Student: The target is a CASTOR ACT domain-containing protein from Sporidiobolaceae: MATLDLSNPALELSFLPTQLSVIQLAPSRAIPPKLVEAVTSAGPDDFVSITRCPDEISVILATTLLDELYPPTAKEQPVESLGPWVAVKVKGPMDLSLTGILHELSRPLKTASVPIFASSTWNTDYVLIEERHKGAGRAALEEAGWKFAA

The starting binder is a nanobody: QVQLVESGGGLVQAGGSLRLSCAASGRDLGNYIMGWFRQAPGKEREIVGAISPSGSETYYADSVRGRVTISRDYAQNTVYLQMNSLKPEDTAVYYCAAKKRTRPGYGTDPDAYDYWGQGTQVTVSS

Predicted starting complex, target first:
Amino acid sequence: MATLDLSNPALELSFLPTQLSVIQLAPSRAIPPKLVEAVTSAGPDDFVSITRCPDEISVILATTLLDELYPPTAKEQPVESLGPWVAVKVKGPMDLSLTGILHELSRPLKTASVPIFASSTWNTDYVLIEERHKGAGRAALEEAGWKFAA
Amino acid sequence: QVQLVESGGGLVQAGGSLRLSCAASGRDLGNYIMGWFRQAPGKEREIVGAISPSGSETYYADSVRGRVTISRDYAQNTVYLQMNSLKPEDTAVYYCAAKKRTRPGYGTDPDAYDYWGQGTQVTVSS
Repeated sequence: MATLDLSNPALELSFLPTQLSVIQLAPSRAIPPKLVEAVTSAGPDDFVSITRCPDEISVILATTLLDELYPPTAKEQPVESLGPWVAVKVKGPMDLSLTGILHELSRPLKTASVPIFASSTWNTDYVLIEERHKGAGRAALEEAGWKFAA
Repeated sequence: QVQLVESGGGLVQAGGSLRLSCAASGRDLGNYIMGWFRQAPGKEREIVGAISPSGSETYYADSVRGRVTISRDYAQNTVYLQMNSLKPEDTAVYYCAAKKRTRPGYGTDPDAYDYWGQGTQVTVSS
């Protein structure tokens, strides 16, 4: 079993600054225009993801955008909603020889009873952890040998 | 399991102020809509206001708009209702309530709320 070399600079971790939510929409549901606009006009530090699957639409978005789309007075709400989360970003880019990154990230978090939501992109992985667990999650990852950016 | 406990009620003269607190235990309610409701004797329970999970969106009933503010302290799992310029018509039992975002219904509808506190009495004298 190959073990990741956590001194590799591509494996450096950082927290994204934006508090995130993960929501589920019904697969037949129209995607709100403001959500589409968030994807097309996002800044370099924003994280927005819309994934259409056969059985659902899964969305990761800023929690403040979620509240704007679905204020307390709104009748419609997402089917499911989780958050608030903070994203742990693996620096990347990912070399295909770097196997088991999500496994090695998730193991110390599981041991610390920190639930996760994972999101992979072309270049890297993101692991979302609940905001209330940010400190415990960071400590667990550091104890396991992961390094966070300053 | 989940408990909401209101405090801060009491007797106050018209024009005065009170700050109500709602401490939650048994569950982190940070992803819930939190609402304040009130019920005067012989009347239906009515919305006072609601606050979104992030705190960025609020609603206030017309009868209290401009006189109340809802805020949240996520570290203490607590929600507040600051009431100013109180009137005798504000006399009621005030209830804190929590609604899971995904539960059907409006955040202004008491029937849409999952958890309720026991209430705290506010009495505004002339």

Where does it sit?

Tutor: Mainly on the helix, loops and strand spanning target Thr63 to Pro84. Numbering is sequential along each chain, with no antibody scheme. All structures and outcomes here are computed predictions, not measurements.

Student: Binder Pro53 and Ser56 graze target Asp67, and Ser56 also Thr64. What happens to affinity with Pro53Arg/Ser56Arg?

Tutor: Predicted affinity falls sharply, and no reliable pose emerges. The arginines may crowd the helix, though neither can be blamed individually.

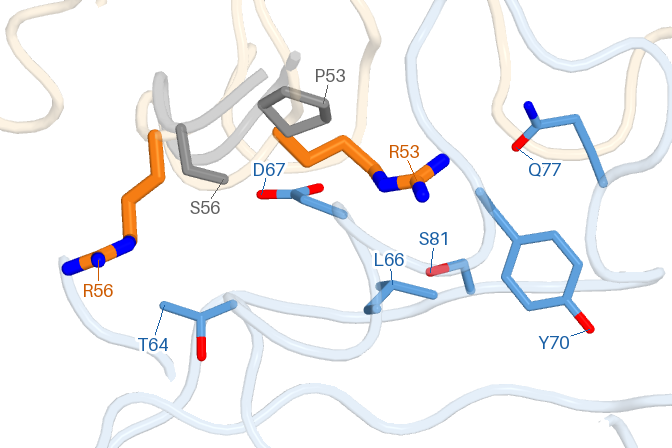
Pro53Arg/Ser56Arg near target Thr64 and Asp67, with old side chains gray, new ones orange and target residues blue. These views use one predicted model apiece and draw its polar contacts as dashes; the discussion ignores those that don't recur across predictions.

Student: Binder Ser54 touches target Thr63 and hydrogen-bonds to Asp67, while Pro104 has no steady partner. Is Ser54Ala/Pro104Asn a tighter or looser binder?

Tutor: Tighter in the prediction, so it becomes the running best. Ala54 keeps its backbone bond to target Asp67, and the binder's Gly55 and Ser56 backbones join in. Asn104 bonds to the backbone of target Gln77. Either swap could be responsible.

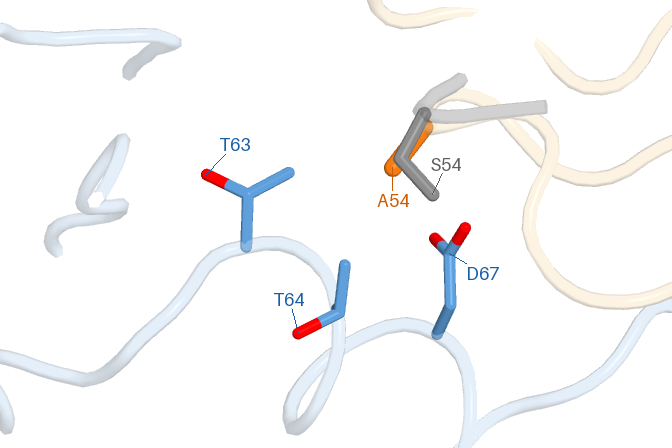
Ser54Ala beside target Thr63, Thr64 and Asp67.

Student: Binder Ser52 hydrogen-bonds to target Asp67 and touches Pro72; Gly105 shares a backbone bond with target Lys75. Does Ser52Ile/Gly105Trp make association less stable?

Tutor: Yes, predicted association is far less stable, with no trustworthy pose. Either position may lack room for added bulk.

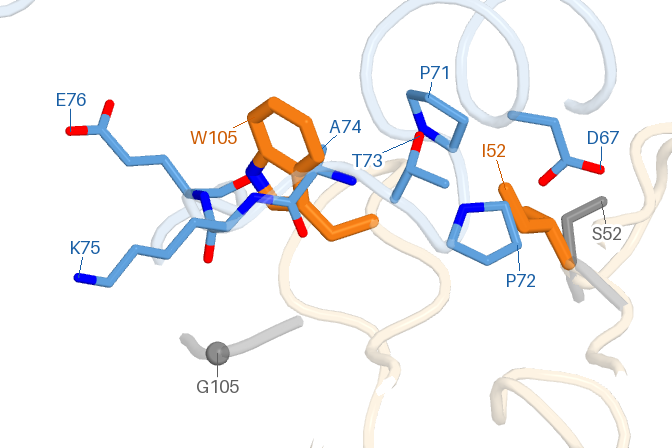
Ser52Ile/Gly105Trp laid onto the earlier pose, near target Asp67, Pro72 and Lys75.

Student: With Gly105Leu alone, at that contact with target Lys75, is binding tightened or loosened?

Tutor: Loosened, by the look of the model. Leucine loses the backbone bond and only brushes target Ala74 and Lys75. The loop may need glycine's small size or flexibility.

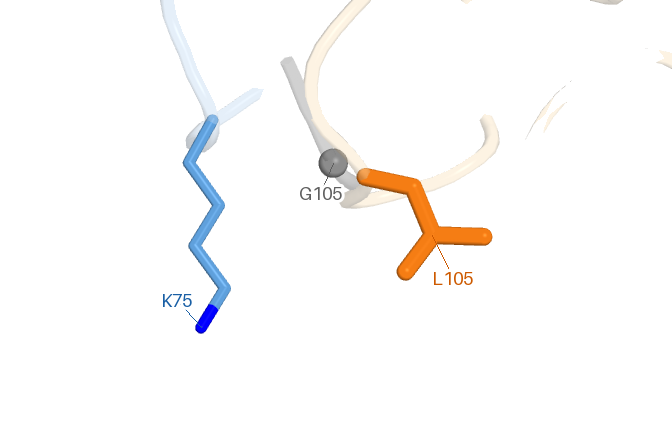
Gly105Leu beside target Lys75.

Student: Binder Arg101 forms a salt bridge with target Asp67, touches Leu66 and bonds to Tyr70's backbone. Binder Tyr106 rests on target Ala74 and Lys75. What does Arg101Ile/Tyr106Gln do to affinity?

Tutor: Predicted affinity rises, and both swaps carry forward. Ile101 lies against target Leu66 and Tyr70, while Gln106 bonds to target Thr73's backbone. Nonpolar packing, the new bond or both apparently outweigh losing the salt bridge and the hydrogen bonds from binder positions 101, 104 and 105.

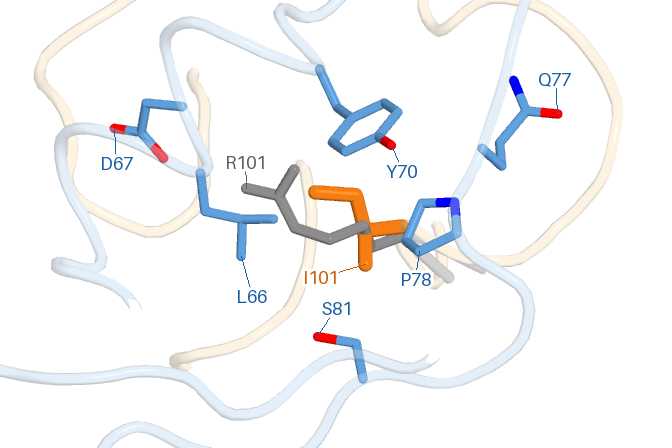
Arg101Ile among target Leu66, Asp67 and Tyr70.

Student: Binder Ile33 touches target Pro72, and Thr102 lies along target Pro78 to Ser81. Is Ile33Leu/Thr102Tyr tighter or looser than the running best?

Tutor: Neither; predicted affinity is about the same, so the swaps are dropped. Both new residues touch the same partners, suggesting little is added.

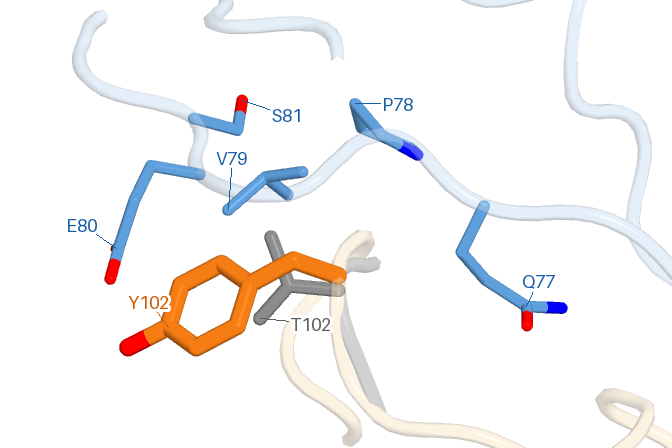
Thr102Tyr alongside target Pro78, Val79, Glu80 and Ser81.

Student: Does Ser52Tyr, replacing the serine bonded to target Asp67, destabilize association?

Tutor: Yes, greatly, in the prediction, and no dependable pose remains. This single swap suggests that a small hydroxyl fits beside Asp67 where an aromatic ring cannot.

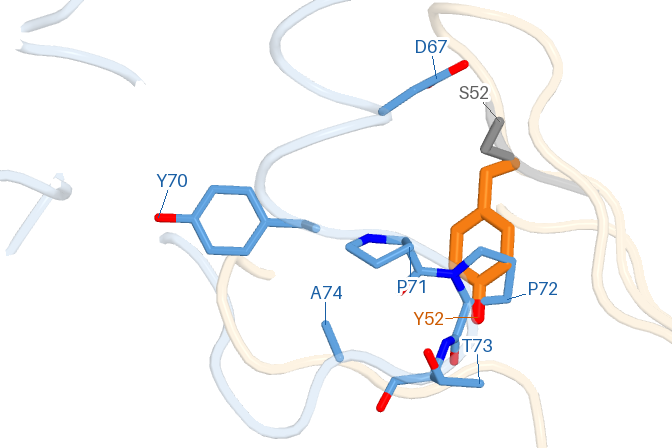
Ser52Tyr laid onto the earlier pose, near target Asp67 and Pro72.

Student: Binder Thr58 has no steady contact, while Gln106 bonds to target Thr73 and touches Lys75. Does Thr58Arg/Gln106Tyr tighten or loosen binding?

Tutor: It is predicted to loosen it. Tyrosine rests on target Thr73 to Lys75 without the hydrogen bond, a plausible cause. Arg58 finds no lasting partner but could matter indirectly.

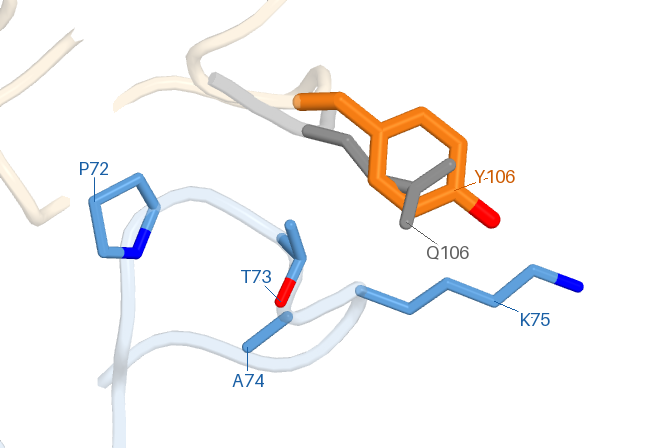
Gln106Tyr beside target Thr73, Ala74 and Lys75.

Student: Binder Ser52 still bonds to target Asp67, and Gly105 now skims target Ala74 and Gln77. What happens to affinity with Ser52Glu/Gly105Pro?

Tutor: Computed affinity falls steeply, without a credible pose. Glutamate may repel Asp67, and proline may distort its own loop.

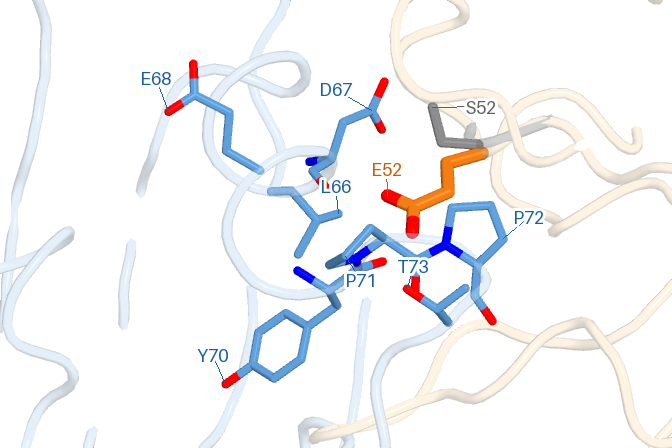
Ser52Glu laid onto the earlier pose, near target Asp67, Glu68 and Pro72.

Student: Binder Ala50 touches target Pro72, and Ser56 bonds to target Asp67 through backbone and side chain. Is the Ala50Gly/Ser56Gly variant tighter or looser?

Tutor: Looser, as modelled. Gly50 hardly reaches Pro72, and Gly56 keeps only the backbone bond. Those losses, or a floppier loop, could explain it.

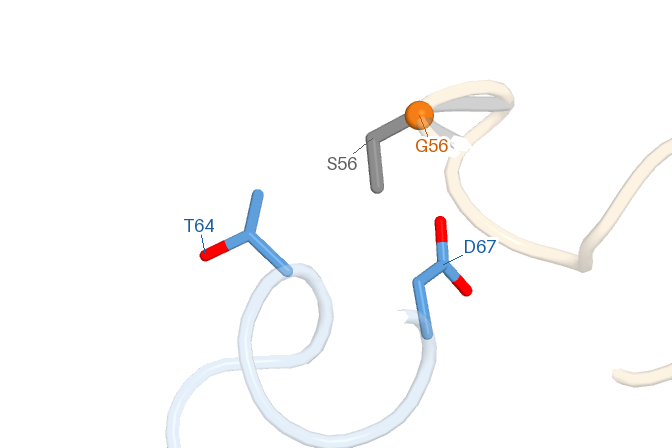
Ser56Gly near target Thr64 and Asp67.

Student: Binder Ala54 sits against target Thr63 and Thr64, its backbone bonded to Asp67; Lys99 grazes target Gln77. Does Ala54Val/Lys99Thr make association less stable?

Tutor: Yes, far less stable by prediction, leaving the pose uncertain. Branched valine may crowd the helix, though Lys99Thr could contribute.

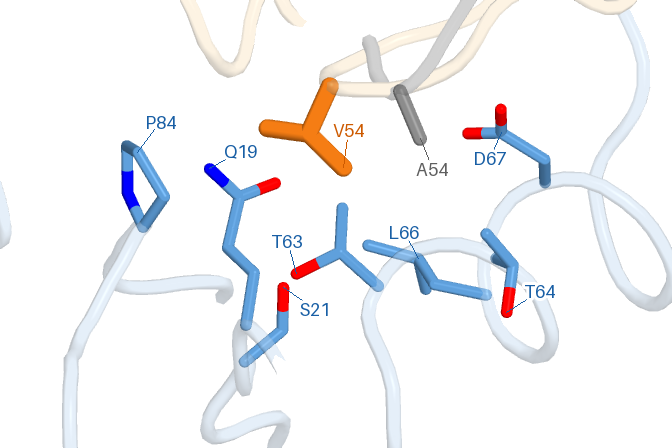
Ala54Val laid onto the earlier pose, near target Thr63, Thr64 and Asp67.

Student: Ala54Pro/Gly105Glu replaces that same alanine and the glycine skimming target Ala74 and Gln77. Is binding tightened or loosened?

Tutor: Predicted binding is greatly loosened, with no convincing pose. Proline lacks the backbone NH to donate to target Asp67, and losing the glycine may also hurt.

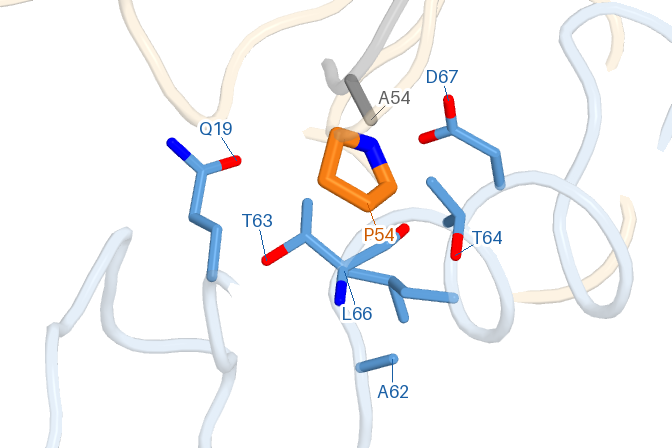
Ala54Pro laid onto the earlier pose, near target Thr63, Thr64 and Asp67.

Student: Binder Pro53 brushes target Thr63 and Asp67, and Glu57 rests on target Asp67 and Pro71. How does affinity respond to Pro53Ile/Glu57Leu?

Tutor: Predicted affinity holds steady, so the running best stands. Ile53 meets target Thr63 and Leu66 and adds a backbone bond to Asp67, while Leu57 loses target Pro71. A gain and a loss may cancel.

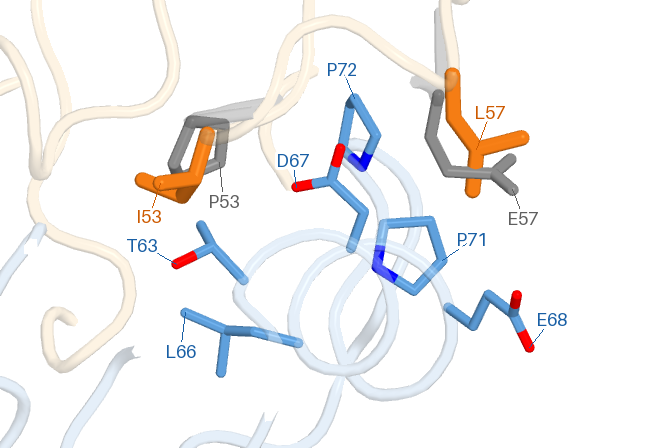
Pro53Ile/Glu57Leu near target Thr63, Leu66, Asp67 and Pro71.

Student: Binder Gly107 shares a backbone bond with target Pro72, and Glu57 keeps those same neighbors. Is Glu57Tyr/Gly107Met tighter or looser?

Tutor: Much looser, the prediction says. No reliable pose shows why, though methionine might disturb glycine's close approach to Pro72.

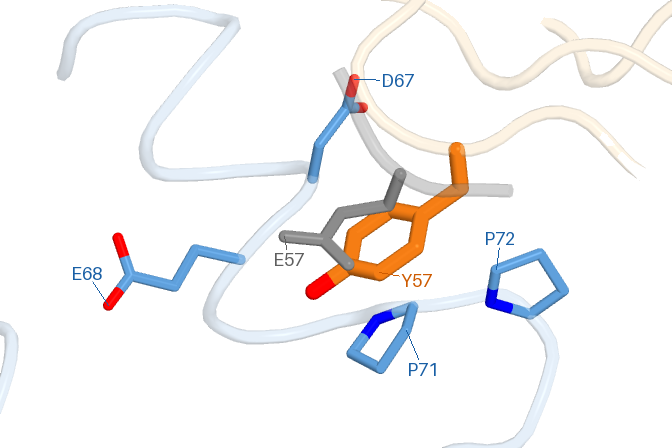
Glu57Tyr near target Asp67, Glu68 and Pro71.

Student: Does Pro53Val, replacing the proline that brushes target Thr63 and Asp67, make association less stable?

Tutor: No, predicted association becomes more stable, making this the running best. Val53 touches target Leu66 and bonds to Asp67, probably benefiting from a backbone NH that proline lacks, as isoleucine may. Binder Asn31 also gains contacts with target Leu82 and Gly83.

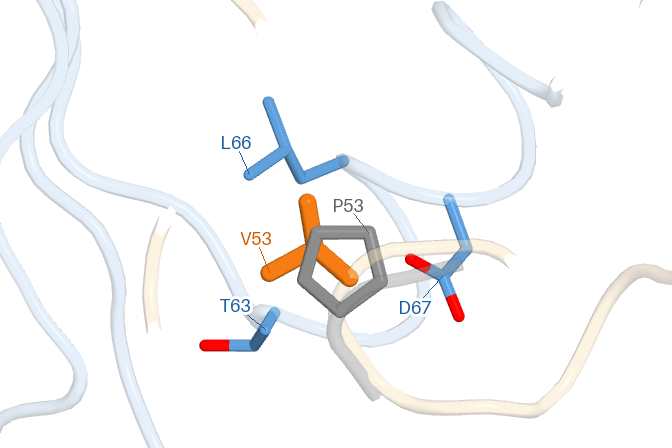
Pro53Val beside target Thr63, Leu66 and Asp67.

Student: Binder Ser56's hydroxyl bonds to target Asp67, and Gly105's backbone now bonds to target Gln77. With Ser56Ala/Gly105Arg, is binding tightened or loosened?

Tutor: Loosened, going by the prediction. Ala56 keeps its backbone bond but lacks the hydroxyl, and Arg105 merely grazes Gln77. Either loss could matter.

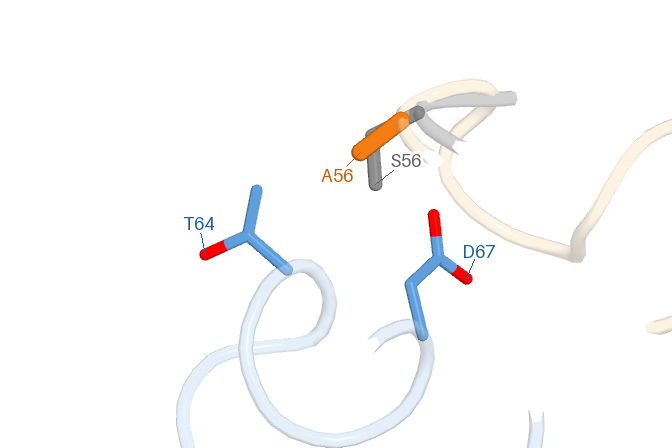
Ser56Ala near target Thr64 and Asp67.

Student: Which design is best overall?

Tutor: The one carrying Pro53Val/Ser54Ala/Arg101Ile/Pro104Asn/Tyr106Gln, predicted to bind far better than the start, with a confidently modelled interface: QVQLVESGGGLVQAGGSLRLSCAASGRDLGNYIMGWFRQAPGKEREIVGAISVAGSETYYADSVRGRVTISRDYAQNTVYLQMNSLKPEDTAVYYCAAKKITRNGQGTDPDAYDYWGQGTQVTVSS

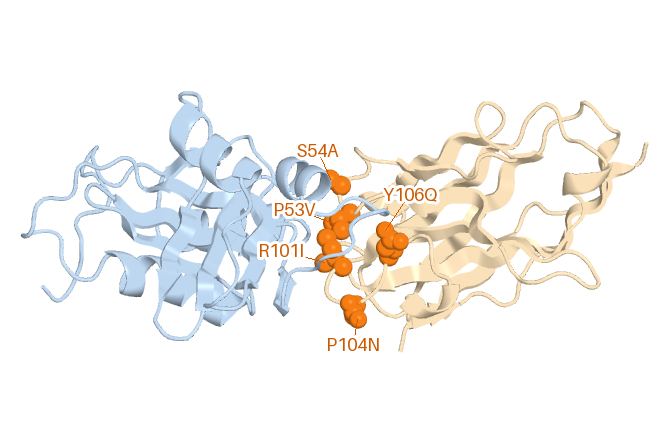
The final complex, with the target pale blue, the binder pale orange and side chains that differ from the start as orange spheres.

Student: What does this target want from a binder?

Tutor: The predictions favor a CDR2 loop that surrounds target Asp67 with hydrogen bonds, from the backbone of binder residues 53 to 56 and the hydroxyls of Ser52 and Ser56. Valine suits position 53, against target Leu66, and small alanine fits 54. Binder Ile33 and Ala50 give target Pro72 nonpolar contact, while polar Asn31 bonds to target Ser81 and Gly83.

In CDR3, they favor nonpolar Ile101 against target Leu66 and Tyr70, together with Gln106 bonding to target Thr73, though neither earns separate credit. Binder Thr102 lies along the strand, and Gly105 and Gly107 supply backbone bonds.

The clearest things to avoid are bulk at binder position 52 and replacing Gly105. Paired swaps also caution, less directly, against removing Ser56's hydroxyl, putting valine or proline at 54, enlarging Gly107, or placing arginines at 53 and 56.